The binder covers a patch of loops and helices on a Paramecium protein-disulfide reductase, where exposed tryptophan and proline rings lie near a loop of the target and several lysines. The binder is a nanobody (VHH), numbered sequentially along its chain rather than by an antibody scheme. All structures and binding outcomes here are computer predictions, not measurements.

Target sequence: MDNNFFGDTFVNKNGPCKIKLSDMKVIVLYFCASWCPPCVNFTPTLVEFYNDVNLETKQLEIIWVSQEESESQFKKYLEEMPWPAIPHNDKRIQQLVDKYEIKGIPTVTVLRKNGDVAKKNGKQDILKEGEGAYNLWEQLVNSE

Starting nanobody: EVQLVESGGGLVQAGGSLRLSCVASGITFGDYMRAWYRQPPGNERDWVATITDEETDYADSVKGRFTVSRDNAKNTLYLQMNSLEPEDTATYYCWDWRNGIWGQGTLVTVSS

Backbone model:
């Protein structure tokens, strides 16, 4: 996936950052918000999954597409995330919600390299298979 | 005009059951995320249950006793409440994620 597929403006808990999607085997969009209790309950599990999958070699990238109500809520929740985010109030947030037909949160959308959906919501794959969800997703994104 | 209207609240004995309904007007619900919250007397609003296109989720205090469901043909969200306890006494609110809209609430009182 081209490094600029989602544009070139991103932030992480350390401030503005650049992302490198072309080296990743699996790309995921994470739609969530800190005011949503199911999101608060799930995010720690996703953090553990991300860190475990990337322990030896970084192969999975997650981009947070936030639904926060304020910049301060966004910055506070970003402190808990090891992955980059689209900045708060960025027009790409609603564009991605519309493009991927997001109907609720939390949603873990797994993408093919061309940006098509490989898995609409991988949350249950993680809860059922742990790290094995990554292997499932890698097979999905490489298949037709 | 988008509105959410809850009904089905009332007075019930401990151990009893109630079914709450939330009817939406001015929108077509579809499979968009919806939730039930409740506000006990003198307390803040607490999350109860959420339904999405793929799953349901529950607060620990109600898991196994409450069931959220929907009927898209009737544009209605439901909460089936079984094995009610006095601690379940609250005003129950329907919430629509897509539009950020709350209903007016329906009062549930569980007597011992």
């Amino acid at each position: 996936m081209d490094n600029n597929f989602f544009g070139d403006t991103f932030v992480n808990k350390n401030g503005p950052c650049k992302i490198k999607l072309s080296d990743m085997k699996v790309i995921v969009l994470y739609f969530c918000a800190s005011w949503c209790p199911p999101c608060v309950n799930f995010t720690p599990t996703l953090v553990e999954f991300y860190n475990d999958v990337n322990l030896e070699t970084k192969q999975l990238e997650i981009i947070w597409v936030s639904q926060e109500e304020s910049e301060s809520q966004f910055k506070k929740y970003l402190e808990e995330m090891p992955w980059p985010a689209i900045p708060h109030n960025d027009k790409r947030i609603q564009q991605l919600v519309d493009k991927y037909e997001i109907k609720g949160i939390p949603t873990v959308t797994v993408l093919r390299k061309n940006g098509d959906v490989a898995k609409k919501n991988g949350k249950q794959d993680i809860l059922k298979e742990g790290e094995g969800a990554y292997n499932l997703w890698e097979q999905l994104v490489n298949s037709e | 005009e988008v509105q959410l209207v809850e009904s089905g609240g009332g007075l019930v004995q401990a151990g009893g059951s109630l079914r709450l309904s939330c009817v939406a007007s001015g929108i077509t619900f579809g499979d968009y995320m919806r939730a039930w919250y409740r506000q006990p007397p003198g307390n803040e609003r607490d999350w109860v249950a959420t339904i999405t296109d793929e799953e349901t989720d529950y607060a620990d205090s109600v898991k196994g006793r409450f069931t959220v469901s929907r009927d898209n043909a009737k544009n209605t969200l439901y909460l089936q409440m079984n094995s009610l306890e006095p601690e379940d006494t609250a005003t129950y609110y329907c919430w629509d994620w897509r539009n950020g809209i709350w209903g007016q609430g329906t009062l549930v009182t569980v007597s011992s």

At the outset, the binder's CDR1 follows the target's Lys103–Ile105 loop, and CDR2 reaches target Lys120, Asn121, Lys123 and Gln124. CDR3 meets target Trp35 and the same loop, while framework Trp47 rests on target Pro37 and Pro38. Each design modifies the running best, initially this nanobody, and its swaps carry forward only if it comes out ahead.

## Design 1

The swaps are Glu54Asp in CDR2 and Trp97Tyr in CDR3. Glu54 hydrogen-bonds to target Asn121, and Trp97 lies against target Trp35, Ile102, Lys103 and Gly104.

The modelled interface deteriorates sharply. Tyr97 hydrogen-bonds to target Gln67 and contacts the loop, but Asp54 holds nothing steadily, and binder Asp53 loses its salt bridge to target Lys120. The shorter acid may fall short of Asn121, though the swaps cannot be judged separately.

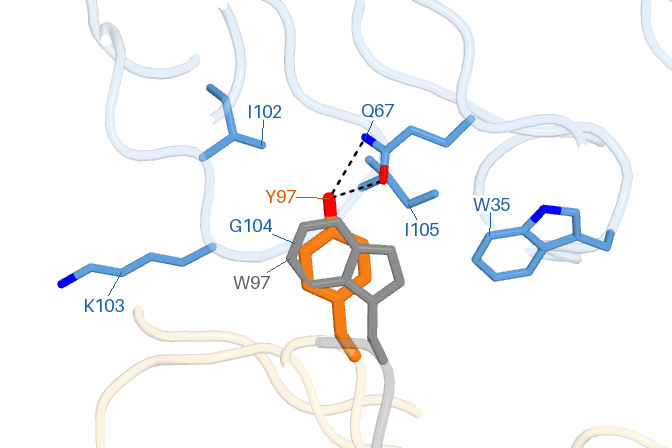
Trp97Tyr near target Trp35, Gln67 and Ile102–Ile105, with the old side chain gray, the new one orange and target residues blue. In every panel, a dashed line is a polar contact in that particular model; the text goes by what most predictions agree on, which may be fewer bonds.

## Design 2

Asp53Trp and Asp57Trp replace CDR2 acids with large aromatics. Asp53 pairs with target Lys120, while Asp57 only grazes target Pro38 and Lys123.

This design is expected to be a much weaker binder. Trp53 settles against target Lys103 and Asn121, and Trp57 against target Pro38 and Asn41. The added packing probably cannot repay the loss of negative charge beside a lysine-rich surface.

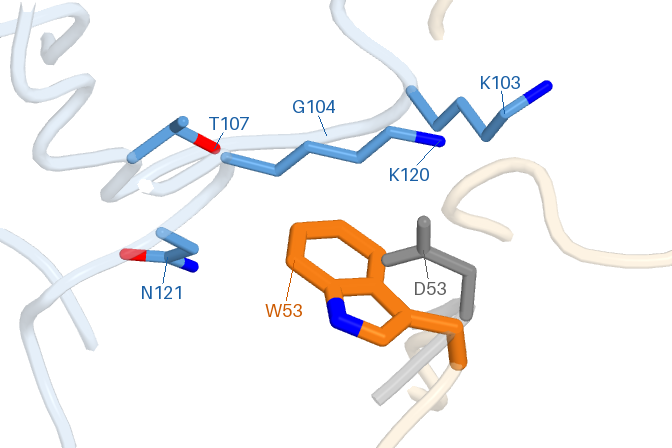
Asp53Trp among target Lys103, Gly104, Thr107, Lys120 and Asn121.

## Design 3

Glu54Asp is now paired with Asp57Asn. The first shortens the partner of target Asn121, and the second neutralizes an acid lying loosely by target Pro38 and Lys123.

The pair is computed to be strongly unfavorable, with no reliable binding arrangement. Both designs containing Asp54 fare badly, which casts suspicion on it without isolating it.

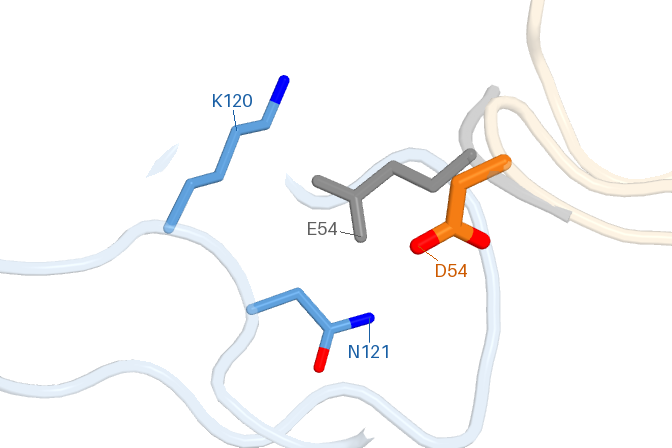
Glu54Asp beside target Lys120 and Asn121.

## Design 4

Asp57Glu lengthens the CDR2 acid that skims target Pro38 and Lys123.

The modelled interface improves, and this becomes the running best. Glu57 packs against Pro38 and forms a salt bridge with Lys123, so the extra methylene likely brings the charge within reach. Elsewhere, binder Trp97 trades target Trp35 for Gln67, and binder Asp53 releases target Lys120.

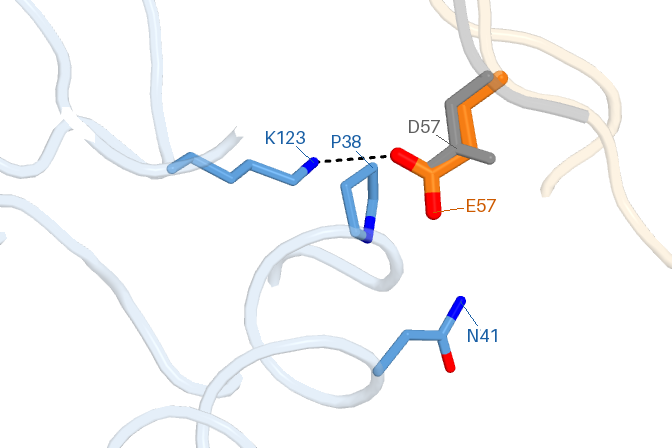
Asp57Glu with target Pro38, Asn41 and Lys123.

## Design 5

Asp53Gly removes a CDR2 side chain that now only brushes target Lys103.

The change is computed to be about neutral, so the running best stands. Gly53 makes no lasting contact, while neighboring binder Thr52 comes to rest on Lys103. With its salt bridge already gone, Asp53 apparently contributes little.

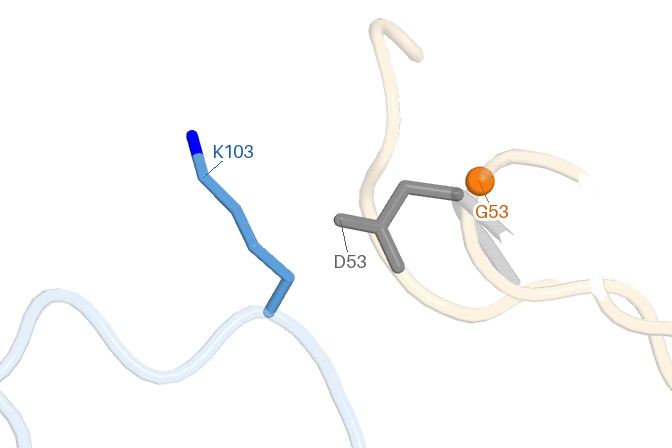
Asp53Gly near target Lys103.

## Design 6

Tyr32Leu removes the CDR1 ring lying on target Lys103. Glu57Asp shortens the acid that engages target Pro38 and Lys123.

A far weaker binder is expected, and its position on the target is uncertain. Reverting position 57 undoes an established gain, and leucine may also cradle the lysine's carbon chain less well than a flat ring does.

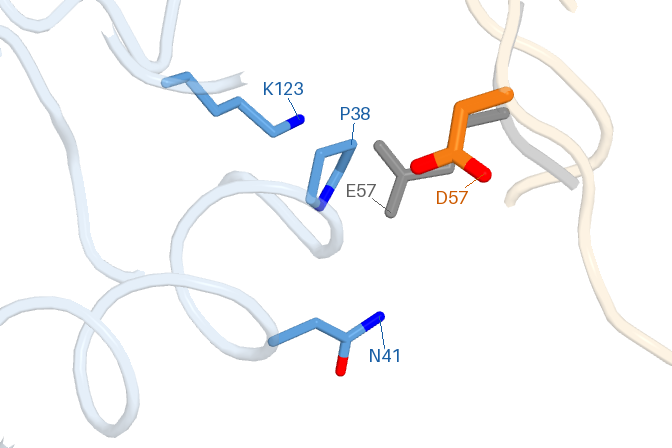
Glu57Asp with target Pro38, Asn41 and Lys123.

## Design 7

This design combines Met33Leu in CDR1 with Trp95Phe in CDR3. Met33 makes a backbone-to-backbone hydrogen bond with target Lys103 and covers target Gly104 and Ile105. Trp95 leans on target Trp35.

The combination is computed to be highly unfavorable, and no dependable placement emerges. Although both swaps stay hydrophobic, branched leucine may fit the loop poorly, or the smaller ring may cover too little of Trp35.

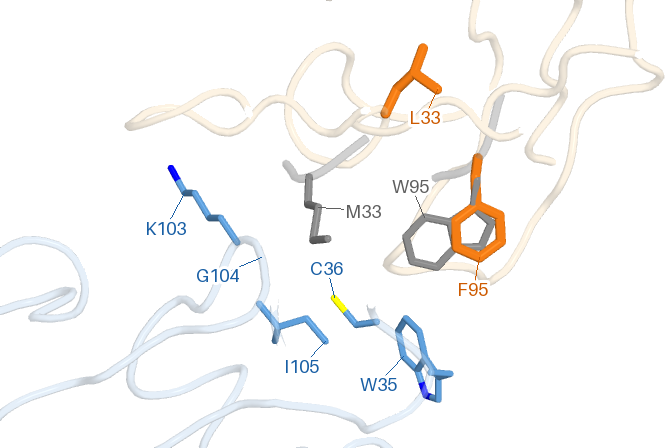
Met33Leu and Trp95Phe, overlaid on the earlier design's pose, with target Trp35, Cys36 and Lys103–Ile105.

## Design 8

Thr50Arg and Glu55Met both fall in CDR2. Thr50 sits against target Pro38, while Glu55 forms a salt bridge with target Lys123 and a hydrogen bond with target Gln124.

The modelled interface deteriorates severely, leaving no trustworthy pose. Arginine could crowd the proline and adds positive charge near Lys123, while methionine gives up the acid's polar bonds. Either could be responsible.

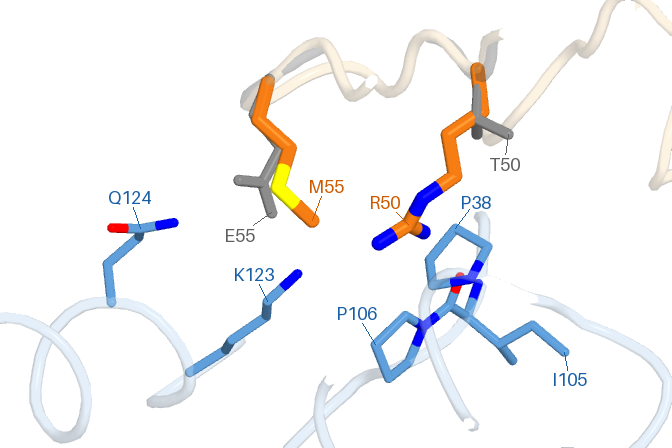
Thr50Arg and Glu55Met, overlaid on the earlier design's pose, with target Pro38, Ile105, Pro106, Lys123 and Gln124.

## Design 9

Asp31Leu and Tyr32Ser alter adjacent CDR1 residues. Both engage target Lys103, Asp31 by a salt bridge and Tyr32 by packing.

The result is expected to bind much more weakly, and its docking is unresolved. Removing charge and ring together plausibly leaves the lysine's side chain unsupported.

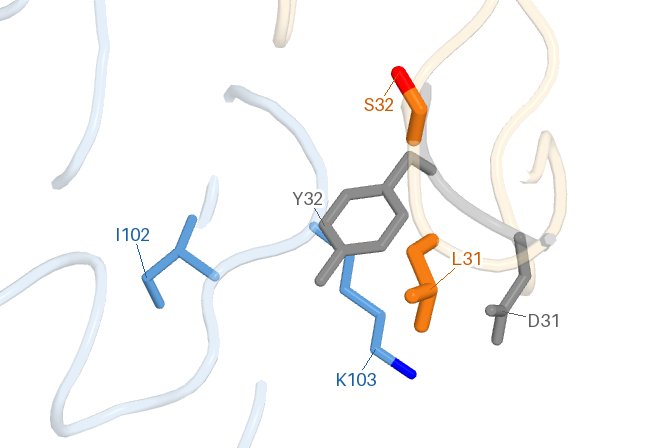
Asp31Leu and Tyr32Ser, overlaid on the earlier design's pose, beside target Ile102 and Lys103.

## Design 10

Gly100Lys adds a long, positive side chain at a CDR3 position with no regular target contact.

The swap is computed to be unfavorable. Lys100 hardly reaches target Gln67. Binder Trp97 regains target Trp35 but loses its packing on target Ile102 and a hydrogen bond it had to Gln67. Replacing flexible glycine may disturb how CDR3 presents that ring.

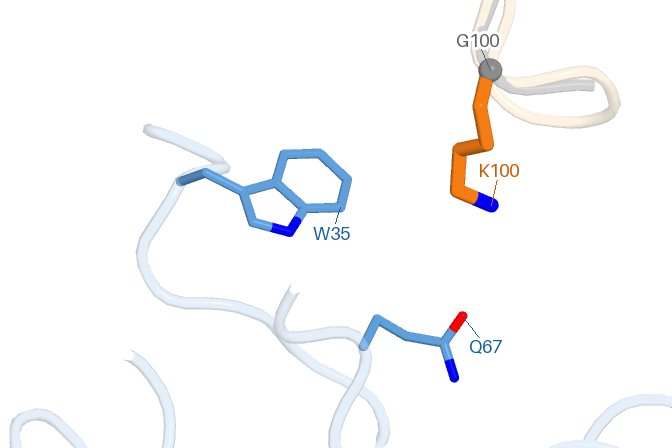
Gly100Lys near target Trp35 and Gln67.

## Design 11

Thr52Leu in CDR2 accompanies Trp97Tyr in CDR3. Thr52 has no stable partner, whereas Trp97 spans target Ile102–Ile105 and hydrogen-bonds to target Gln67.

A stronger binder is expected, and both swaps enter the running best. Leu52 reaches target Gly104, where the lack of a side chain presumably leaves room for it. Tyr97 keeps the Gln67 bond and exchanges Ile102 for target Trp35, while binder Glu55 gains packing on target Gln124. Neither swap can take sole credit, but Tyr97 evidently need not have caused the setback in design 1.

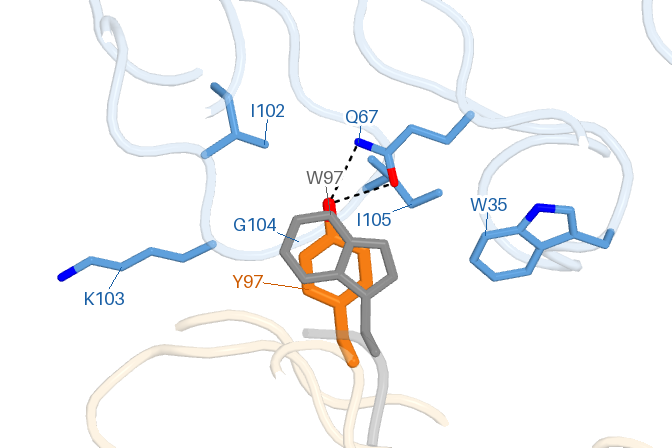
Trp97Tyr with target Trp35, Gln67 and Ile102–Ile105.

## Design 12

Phe29Leu in CDR1 is combined with Asp53Gly in CDR2. Neither old residue touches the target consistently.

The pair is computed to be favorable and becomes the running best. The new residues also stay clear of the target, although binder Leu52 gains contact with target Lys103. Direct contacts do not explain the gain, which may come from altered loop shape. Asp53Gly was neutral alone, but on a different background, so the credit remains uncertain.

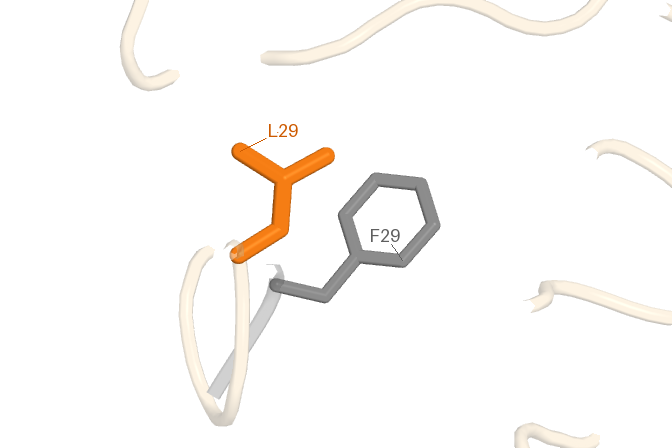
Phe29Leu, with no target residue close enough to be drawn.

## Design 13

Tyr32Ile and Met33Val put β-branched residues into CDR1. Tyr32 packs against target Lys103, and Met33 bonds to that lysine's backbone while covering target Gly104 and Ile105.

The modelled interface deteriorates badly, with no convincing bound structure. These shorter side chains probably cover less of the loop, and their branching could strain the backbone pairing.

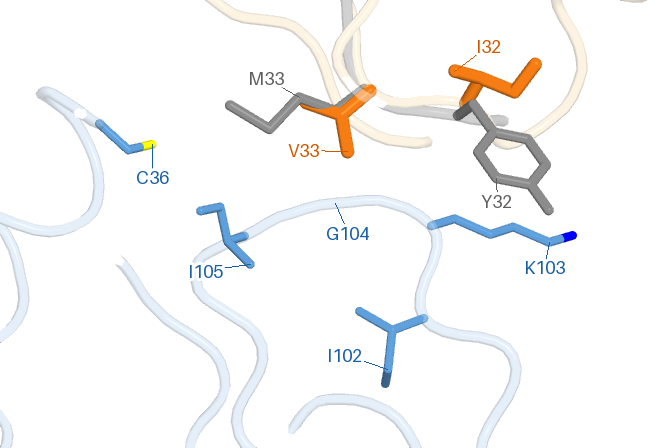
Tyr32Ile and Met33Val, overlaid on the earlier design's pose, with target Cys36 and Ile102–Ile105.

## Design 14

Tyr32Arg replaces the CDR1 ring on target Lys103, and Glu55Leu replaces the CDR2 acid resting on target Gln124.

Together they are computed to be very unfavorable, and the binder cannot be placed reliably. Arginine may repel the lysine, while leucine removes negative charge near target Lys123.

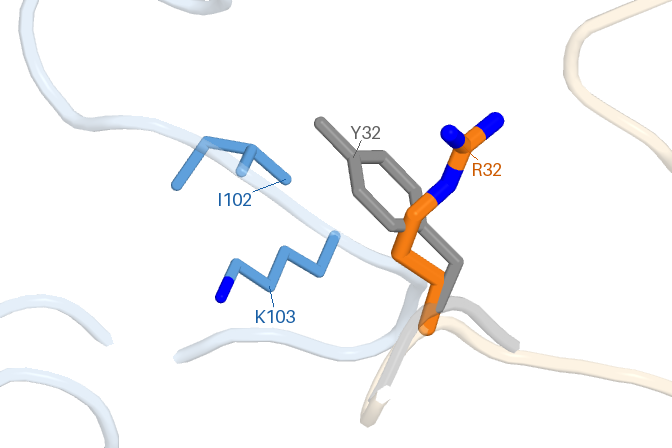
Tyr32Arg, overlaid on the earlier design's pose, beside target Ile102 and Lys103.

## Design 15

Glu55Asp shortens the CDR2 acid against target Gln124. Tyr97Trp enlarges the CDR3 ring that touches target Trp35, Gln67 and Lys103–Ile105.

The modelled interface is essentially as good as before, and the running best is kept. Asp55 retains the packing on Gln124 and hydrogen-bonds to it. Trp97 contacts target Ile102–Gly104 but loses Trp35, Gln67 and Ile105. Both positions seem to tolerate related side chains, though a gain could be masking a loss.

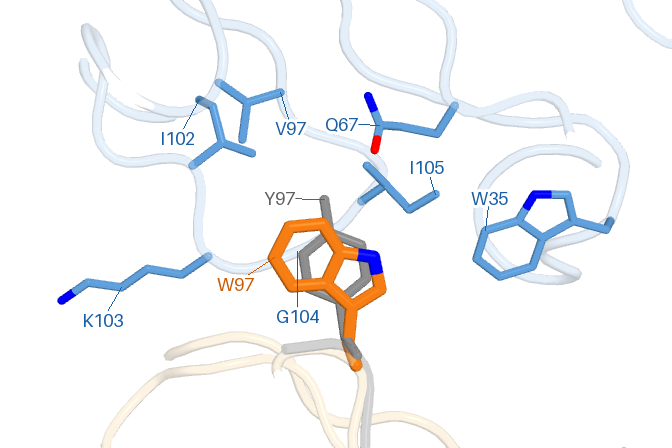
Tyr97Trp with target Trp35, Gln67, Val97 and Ile102–Ile105.

## Design 16

Leu52Trp enlarges the CDR2 residue on target Lys103 and Gly104. Tyr97Ser removes the CDR3 ring bridging target Trp35, Gln67 and the loop.

This is expected to be a far weaker binder, with no settled orientation. Tryptophan may overfill its space, and serine is probably too small to bridge those surfaces.

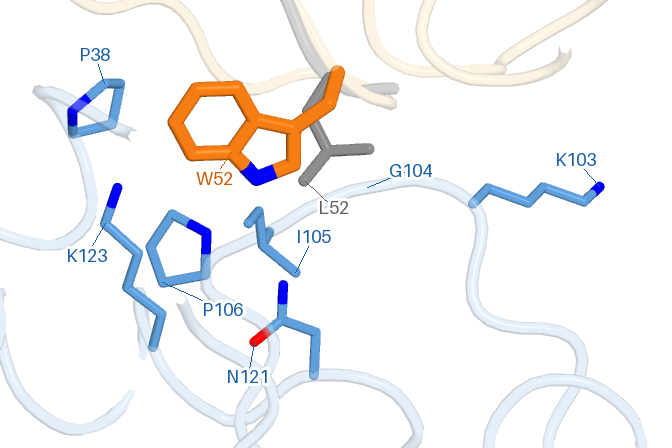
Leu52Trp, overlaid on the earlier design's pose, with target Pro38, Lys103–Pro106, Asn121 and Lys123.

## What this target wants

The best overall is design 12, which carries Phe29Leu, Thr52Leu, Asp53Gly, Asp57Glu and Trp97Tyr. Its interface is modelled with confidence, and it is expected to be a much stronger binder than the starting nanobody.

Final sequence: EVQLVESGGGLVQAGGSLRLSCVASGITLGDYMRAWYRQPPGNERDWVATILGEETEYADSVKGRFTVSRDNAKNTLYLQMNSLEPEDTATYYCWDYRNGIWGQGTLVTVSS

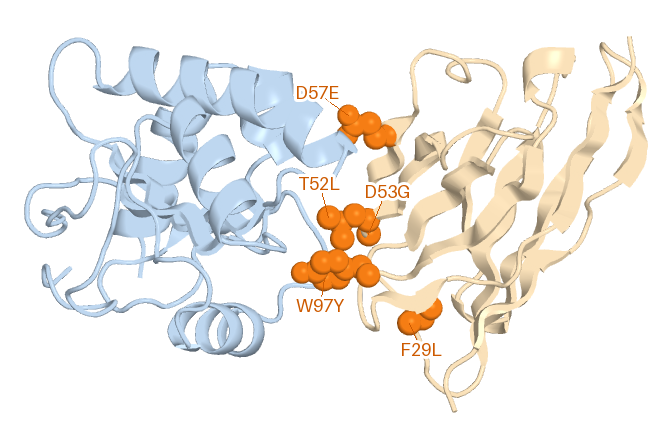
The whole final complex, with the target pale blue, the binder pale orange and side chains that differ from the start as orange spheres.

The predictions favor close coverage of the target's Lys103–Ile105 loop by binder Tyr32, Met33, Leu52 and an aromatic at 97, either tyrosine or tryptophan. Around it, binder Trp95 meets target Trp35, binder Trp47 covers target Pro37 and Pro38, and binder Thr50 adds to the cover on Pro38.

Toward the polar edge, they favor acids with enough reach. The clearest case is binder Glu57, which packs on target Pro38, pairs with target Lys123 and, in the best design, hydrogen-bonds to target Asn41. Binder position 55 appears to accept either acid beside target Gln124, and position 53 needs no side chain.

The predictions disfavor lysine at binder position 100. They also argue against replacing Tyr32 or Met33, shrinking Trp95 or Glu54, removing the acid at 55 or the ring at 97, and adding bulk at 50 or tryptophan at 52, 53 or 57. Apart from position 100, these cautions all come from paired swaps, so each is tentative on its own.